Biochemist: The target is an SH3b domain-containing protein from Streptomyces termitum: MAVKYYPVAPGYRLNVRSGPGTHYPVVRVLAEGATVPVHCQKPGEWVTGPYGTSCVWDSIGAGQYVSDSYVRTGSDGYVAPRCA

The starting nanobody, numbered sequentially along its chain, is: QVQLVESGGGSVQAGGSLRLSCAASGSTSSIKVMGWYRQAPGKQRELVAAITSRGSIQYADFVKGRFTISRDNAKNTVYLQMNSLKPEDTAVYYCKAQLPPRRRGPDPIQYWGQGTQVTVSS

Modelled complex:
């Protein structure tokens, strides 16, 4: 299945975490205007972002997670496979 | 501006119970998530439980039904009922509140309490 890219909410920067929560270290920061490849999604910490409050986290690479509440997927549900 | 004050910590024998409280004050109407985290010496801070303003609840796997989070909206207070306590639960317990992010901010606005010590002796 081809990996789809989704935009981060317009005007927002976004911390990339090493795990599915804000209590995991930030590994890099996405500049506003970024798009991300959503490889898989899994539940993690509840985060309130531009698109509301969500416990869904998107894996965007090895050891790289972002809160789905910042990602414009057009859906409140999962848009990629669940992470293993 | 939100201030969080934890209470209810203390020392207890293994198998015992404690009830933690976190009272929020200030501009509390925008709080979307409140949660409990803990940090033992030499370990990273970890999520214990959280509750959203709409009542959705989340627990860490290690809780395994021993703890219950609840919220009293009238008092802007969140509770953590901790039963069947184990020495491994010894830590400083922190309350956290999340509000929507500032414009362009990379994280939600977050406030932390000062923490309350929980000590479980064998």
């Amino acid at each position: 299945m081809a990996v789809k890219y989704y935009p981060v909410a317009p005007g927002y920067r976004l911390n990339v975490r090493s795990g599915p929560g804000t209590h995991y270290p930030v590994v890099r920061v996405l500049a506003e205007g970024a798009t991300v490849p959503v490889h898989c999604q899994k539940p993690g910490e509840w985060v309130t972002g531009p698109y509301g409050t969500s416990c869904v986290w998107d894996s965007i690479g090895a050891g790289q997670y972002v809160s789905d509440s910042y990602v414009r997927t057009g859906s409140d549900g999962y848009v990629a496979p669940r992470c293993a | 501006q939100v201030q969080l004050v934890e209470s209810g910590g203390g020392s207890v024998q293994a198998g015992g119970s404690l009830r933690l409280s976190c009272a929020a004050s200030g501009s509390t109407s925008s709080i979307k998530v409140m949660g409990w985290y803990r940090q033992a010496p030499g370990k990273q801070r970890e999520l214990v439980a959280a509750i959203t303003s709409r009542g959705s609840i989340q627990y860490a796997d290690f809780v395994k039904g021993r703890f219950t989070i609840s919220r009293d909206n009238a008092k802007n207070t969140v509770y953590l009922q901790m039963n069947s306590l184990k020495p491994e639960d010894t830590a400083v317990y922190y309350c956290k509140a999340q509000l929507p992010p500032r414009r362009r901010g990379p994280d939600p606005i977050q406030y932390w309490g000062q923490g309350t010590q929980v000590t479980v002796s064998s």

Structural biologist: Every structure and binding outcome here is computed, and none is measured.

Biochemist: The starting design is our template. Its CDR3 Pro101 rests against target Tyr12, Gly49 and Tyr70. Following P101E, how does predicted binding compare?

Structural biologist: It is predicted to be comparable, so the template stays. Glutamate only grazes Tyr12, and binder Asp107 loses its backbone hydrogen bond to Tyr70. These contacts seem dispensable here.

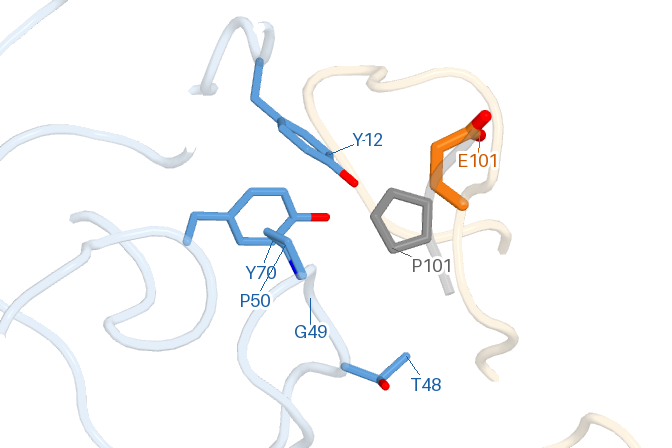
P101E near target Tyr12, Gly49 and Tyr70, with the old side chain gray, the new one orange and target residues blue. These views use one predicted model apiece and draw its polar contacts as dashes; the text follows the consensus of the predictions, so the two can differ.

Biochemist: Next come K32R, V33R and I57E. In CDR1, Lys32 meets target Thr48 and Val33 meets Trp46, which CDR2's Ile57 brushes. Is this candidate predicted to bind less well than the template?

Structural biologist: Yes, it is predicted to be far weaker, with no reliable pose. Crowding Trp46 with charges may be costly, but no single substitution can be blamed.

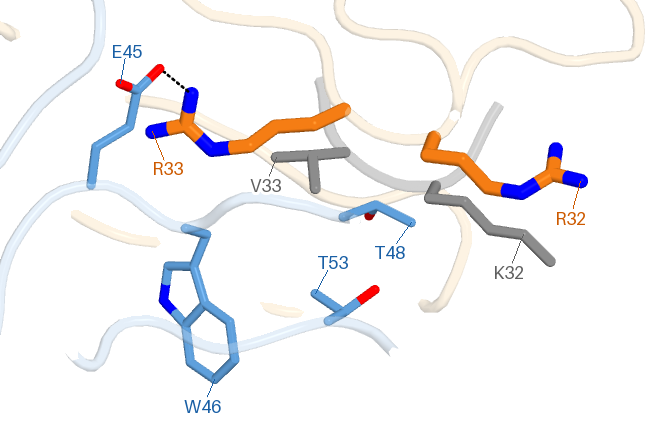
V33R and K32R near target Glu45, Trp46 and Thr48.

Biochemist: Take V33L, P101W and G105L. Val33 contacts target Trp46, Pro101 has its tyrosine patch, and CDR3's Gly105 skims Tyr12, Arg13 and Tyr70. Is this a predicted gain-of-binding candidate?

Structural biologist: No, a large loss is predicted. Leucine keeps the Trp46 contact, but tryptophan only brushes Tyr70 and Leu105 adds little. Binder Gln98 and Asp107 lose hydrogen bonds, although Gln110 gains one. The added bulk may unsettle the loop.

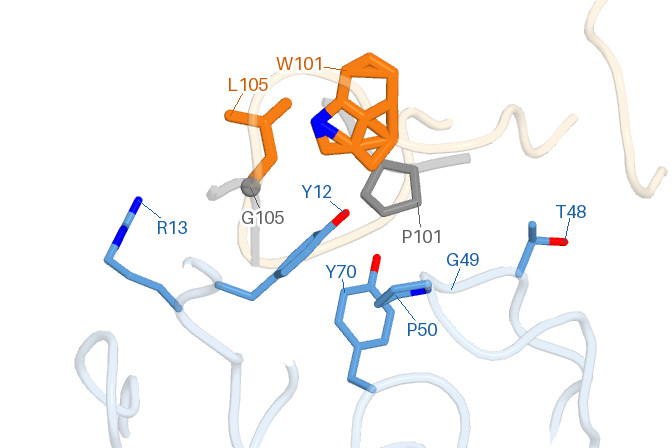
P101W and G105L near target Tyr12, Arg13 and Tyr70.

Biochemist: Pro108 in CDR3 lies against target Val47. Is P108I predicted to be stronger or weaker?

Structural biologist: Much weaker in the prediction. Isoleucine makes only glancing contacts, and despite gains elsewhere, binder Pro106 loses its packing on target Arg13 and Leu14 and its backbone pairing with Asn15. The ring at 108 probably holds this stretch in shape.

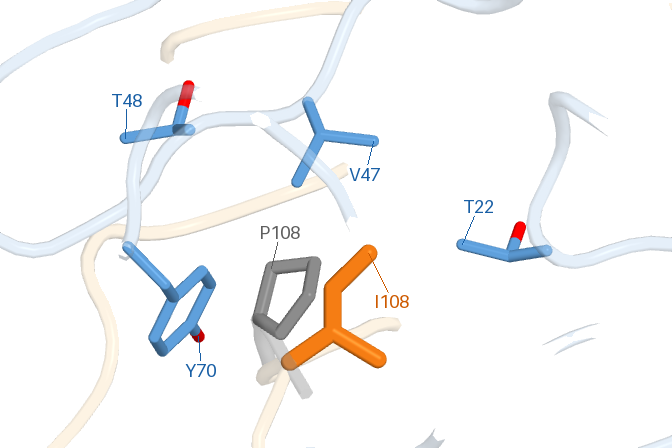
P108I near target Thr22, Val47 and Tyr70.

Biochemist: Arg102 in CDR3 hardly reaches target Tyr12. Does R102H undermine the template?

Structural biologist: No, predicted binding keeps pace, and the template stays. Histidine is equally peripheral, so this position probably contributes little.

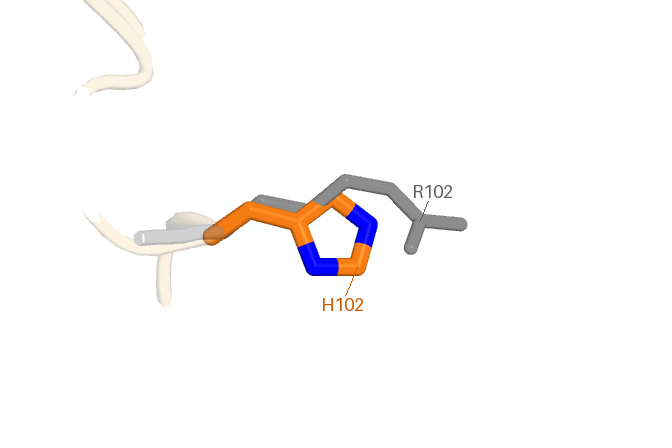
R102H, with no target residue close enough to be drawn.

Biochemist: CDR3's Arg104 pairs its backbone with target Arg13 and forms a salt bridge with Glu32. How does R104G compare?

Structural biologist: It is predicted to bind better and becomes the template. The salt bridge goes, but the backbone pairing survives. Binder Gln98 now packs against target Val47, and Gly105's backbone hydrogen-bonds to Tyr70. Glycine's flexibility may let the loop settle.

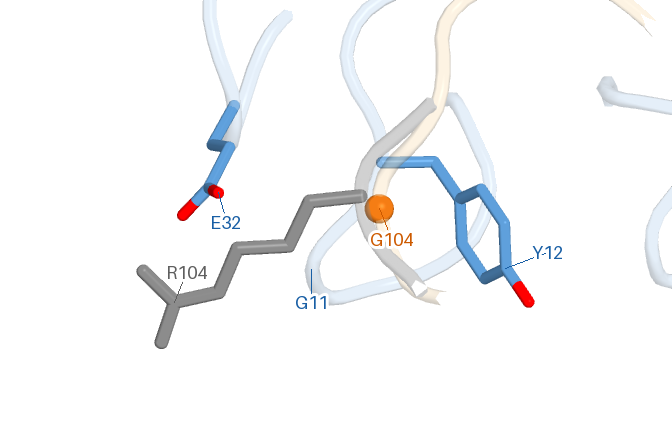
R104G near target Gly11, Tyr12 and Glu32.

Biochemist: Now Q58T, P100V and P101S. CDR2's Gln58 hydrogen-bonds to the backbone of target Gly44 and Trp46, Pro100 sits on Thr48, and Pro101 on Tyr12, Gly49 and Tyr70. Is weaker binding predicted?

Structural biologist: Yes, much weaker binding is predicted. Threonine bonds only to Trp46, valine scarcely meets Thr48, and serine keeps just Gly49. The loop's backbone bonds to Tyr70 also disappear. Shorter reach and a looser CDR3 could both contribute.

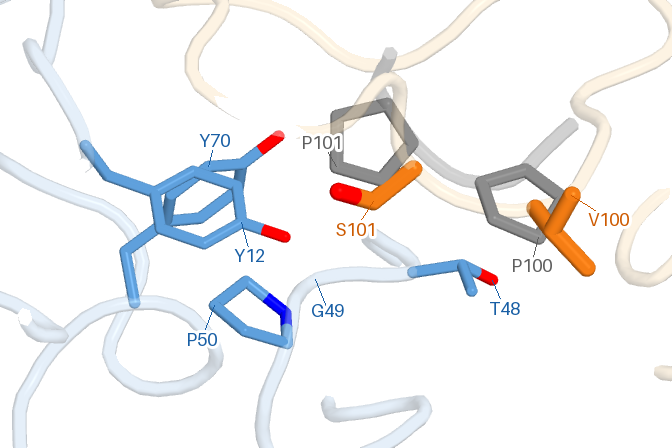
P101S and P100V near target Tyr12, Thr48, Gly49 and Tyr70.

Biochemist: Q58Y, P101H and D107W revisit Gln58 and Pro101 and also replace Asp107, which hydrogen-bonds to target Asn15 and Tyr70 and salt-bridges Arg17. Is this expected to gain binding?

Structural biologist: No, it is predicted to lose heavily, and no dependable pose emerges. Tryptophan cannot replace aspartate's charge, a plausible cause, though the other substitutions may share responsibility.

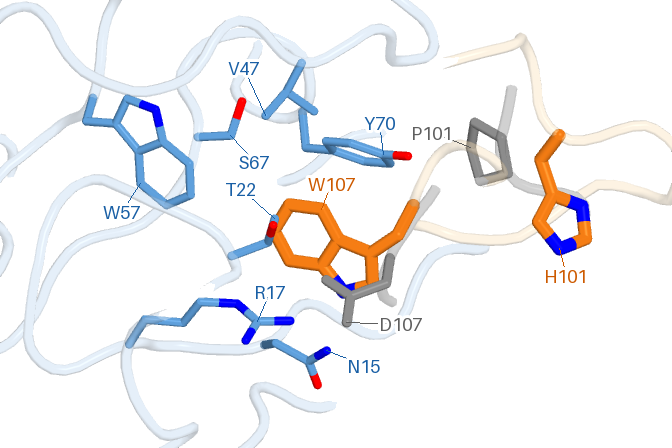
D107W and P101H, shown with target Asn15, Arg17 and Tyr70.

Biochemist: Consider G104R, G105S and Q110H. The glycine backbones bond to target Arg13 and Tyr70 respectively, and CDR3's Gln110 bonds to Thr22. Stronger or weaker in the prediction?

Structural biologist: Far weaker, as modelled. Arginine regains the Glu32 salt bridge, but its backbone partner shifts to Gly11. Serine loses the Tyr70 bond, and histidine finds no stable contact. The turn may be distorted.

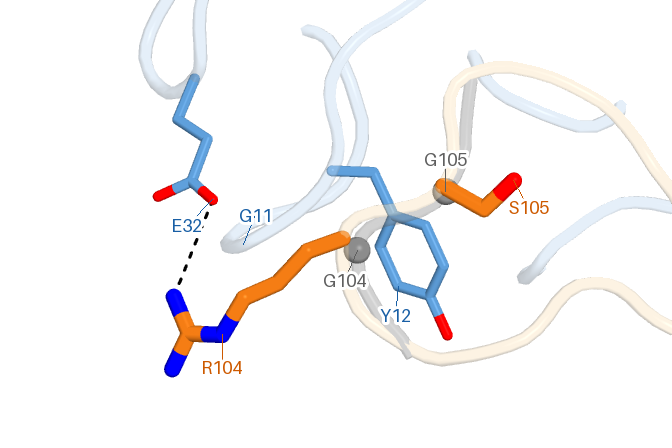
G104R and G105S near target Gly11, Tyr12 and Glu32.

Biochemist: With Gln58 bonded to target Gly44 and Trp46, Arg102 grazing Tyr12 and Gln110 bonded to Thr22, do Q58N, R102L and Q110H undermine the template?

Structural biologist: Yes, predicted binding falls. Asparagine, perhaps too short, keeps the Gly44 bond but only packs against Trp46. Leucine has no lasting contact, while histidine rests on Thr22. Binder Asp107 also releases Asn15, and Gly105 loses its Tyr70 bond, so the cause is hard to place.

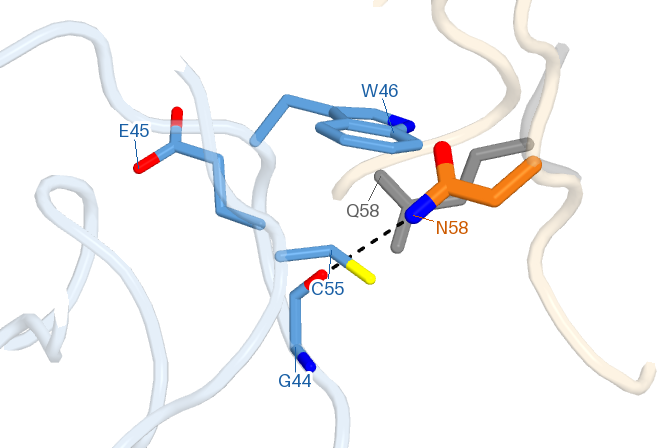
Q58N near target Gly44, Glu45 and Trp46.

Biochemist: Lys32 lies on target Thr48, CDR3's Arg103 skims Tyr12, and Gln110 bonds to Thr22. How does the K32R, R103F and Q110M candidate compare?

Structural biologist: It binds better in the prediction and is the new template. Arginine keeps Thr48, phenylalanine packs against Gly11 and Tyr12, and methionine against Thr22. Binder Gln58 adds contact with Glu45, while Gln98, Pro100 and Gly105 give some up. Nonpolar packing may explain the gain, but no substitution is isolated.

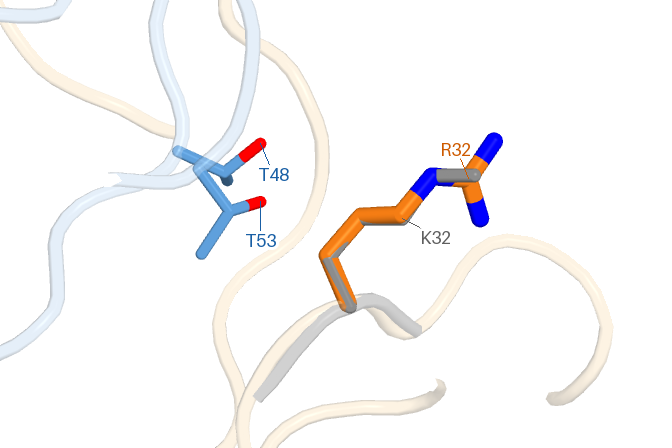
K32R near target Thr48 and Thr53.

Biochemist: Gly104 pairs its backbone with target Arg13. Is G104E expected to bind less well than the template?

Structural biologist: Yes, weaker binding is predicted. The pairing remains, but glutamate sits near target Glu32. Charge repulsion probably adds to the cost of losing glycine.

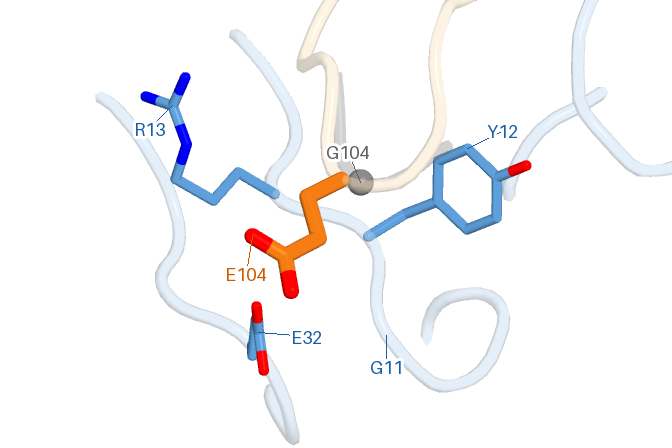
G104E near target Tyr12, Arg13 and Glu32.

Biochemist: CDR2's Ser56 touches target Trp46, Gln58 engages Gly44, Glu45 and Trp46, and Arg102 brushes Tyr12. Are S56R, Q58S and R102L together predicted to gain binding?

Structural biologist: No, the prediction is neutral, so the template stays. Arginine packs against Trp46, serine hydrogen-bonds to it, and leucine remains peripheral. Binder Leu47 now meets target Glu45, perhaps offsetting glutamine's lost contacts.

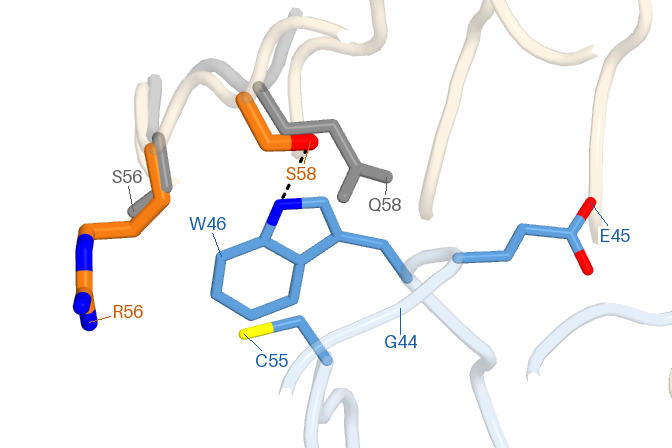
Q58S and S56R near target Gly44, Glu45 and Trp46.

Biochemist: Gly105 skims target Tyr12, Arg13 and Tyr70, Pro108 sits on Val47, and Met110 on Thr22. Is the G105R, P108V and M110I candidate modelled as stronger or weaker?

Structural biologist: It is predicted to be far weaker, without a trustworthy pose. That fits the earlier cost of replacing Pro108, although either other substitution could matter.

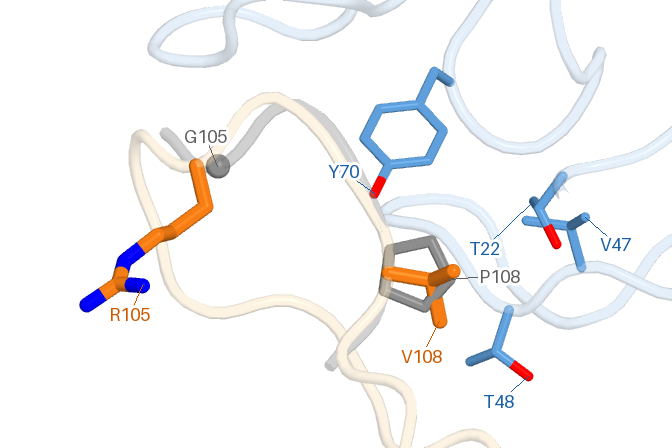
P108V and G105R, shown with target Thr22, Val47 and Tyr70.

Biochemist: CDR3's Gln98 hydrogen-bonds to the backbone of target Trp46 and Thr48. Does Q98F undermine the template?

Structural biologist: Yes, severely, according to the prediction. Phenylalanine packs against Glu45 and Val47 but cannot supply those bonds. Despite gains elsewhere, binder Gln58 loses its Trp46 bond and Pro108 its Val47 packing. This stretch of target backbone seems to need a polar partner.

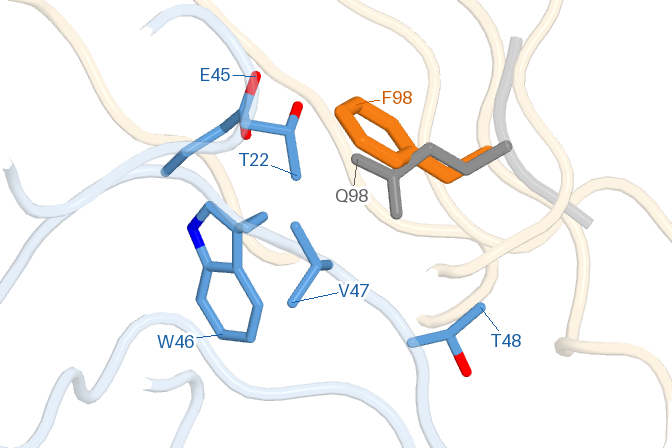
Q98F near target Glu45, Trp46, Val47 and Thr48.

Biochemist: Gly104 still has its backbone bond to target Arg13. How does G104F compare?

Structural biologist: It is predicted to bind worse. The bond disappears, and the new ring takes over Gly11 and Tyr12 from binder Phe103, apparently competing for the same surface. Arginine, glutamate and phenylalanine all trail glycine here, suggesting that the turn prefers flexibility.

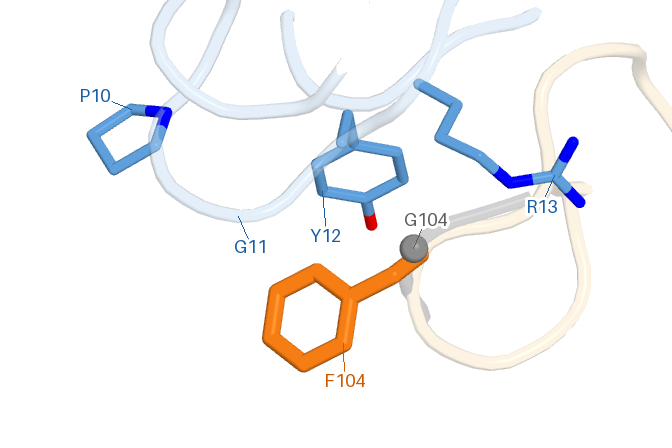
G104F near target Gly11, Tyr12 and Arg13.

Biochemist: Which design is best overall?

Structural biologist: The one carrying K32R, R103F, R104G and Q110M. It is predicted to bind far better than the start, with a confidently modelled interface: QVQLVESGGGSVQAGGSLRLSCAASGSTSSIRVMGWYRQAPGKQRELVAAITSRGSIQYADFVKGRFTISRDNAKNTVYLQMNSLKPEDTAVYYCKAQLPPRFGGPDPIMYWGQGTQVTVSS

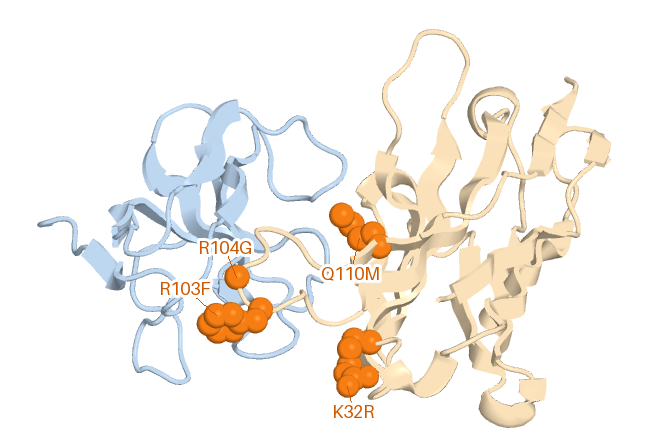
The final complex, with the target pale blue, the binder pale orange and side chains that differ from the start as orange spheres.

Biochemist: What does this target want from a binder?

Structural biologist: The predictions favor polar partners for its exposed backbone and a CDR3 that keeps its shape. Binder Gln98 bonds to the backbone of target Trp46 and Thr48, Pro108 covers Val47, and Gly104 and Pro106 pair with Arg13 and Asn15. Single substitutions support glutamine at 98, glycine at 104 and proline at 108 most directly.

The modelled interface also uses complementary charges, binder Asp107 with target Arg17 and Lys96 with Glu45, while framework Tyr37 meets His23 and Glu45. Binder Val33, Thr52, Ser56 and Gln58 surround target Trp46. An aromatic at 103 beside target Tyr12, methionine at 110 on Thr22 and arginine at 32 on Thr48 are favored as a set.

Positions 101 and 102 tolerate some change. The predictions argue against an aromatic at 98, losing Pro108, and large or acidic side chains at 104. Every candidate replacing Gly105 also fares poorly, though always with other substitutions present.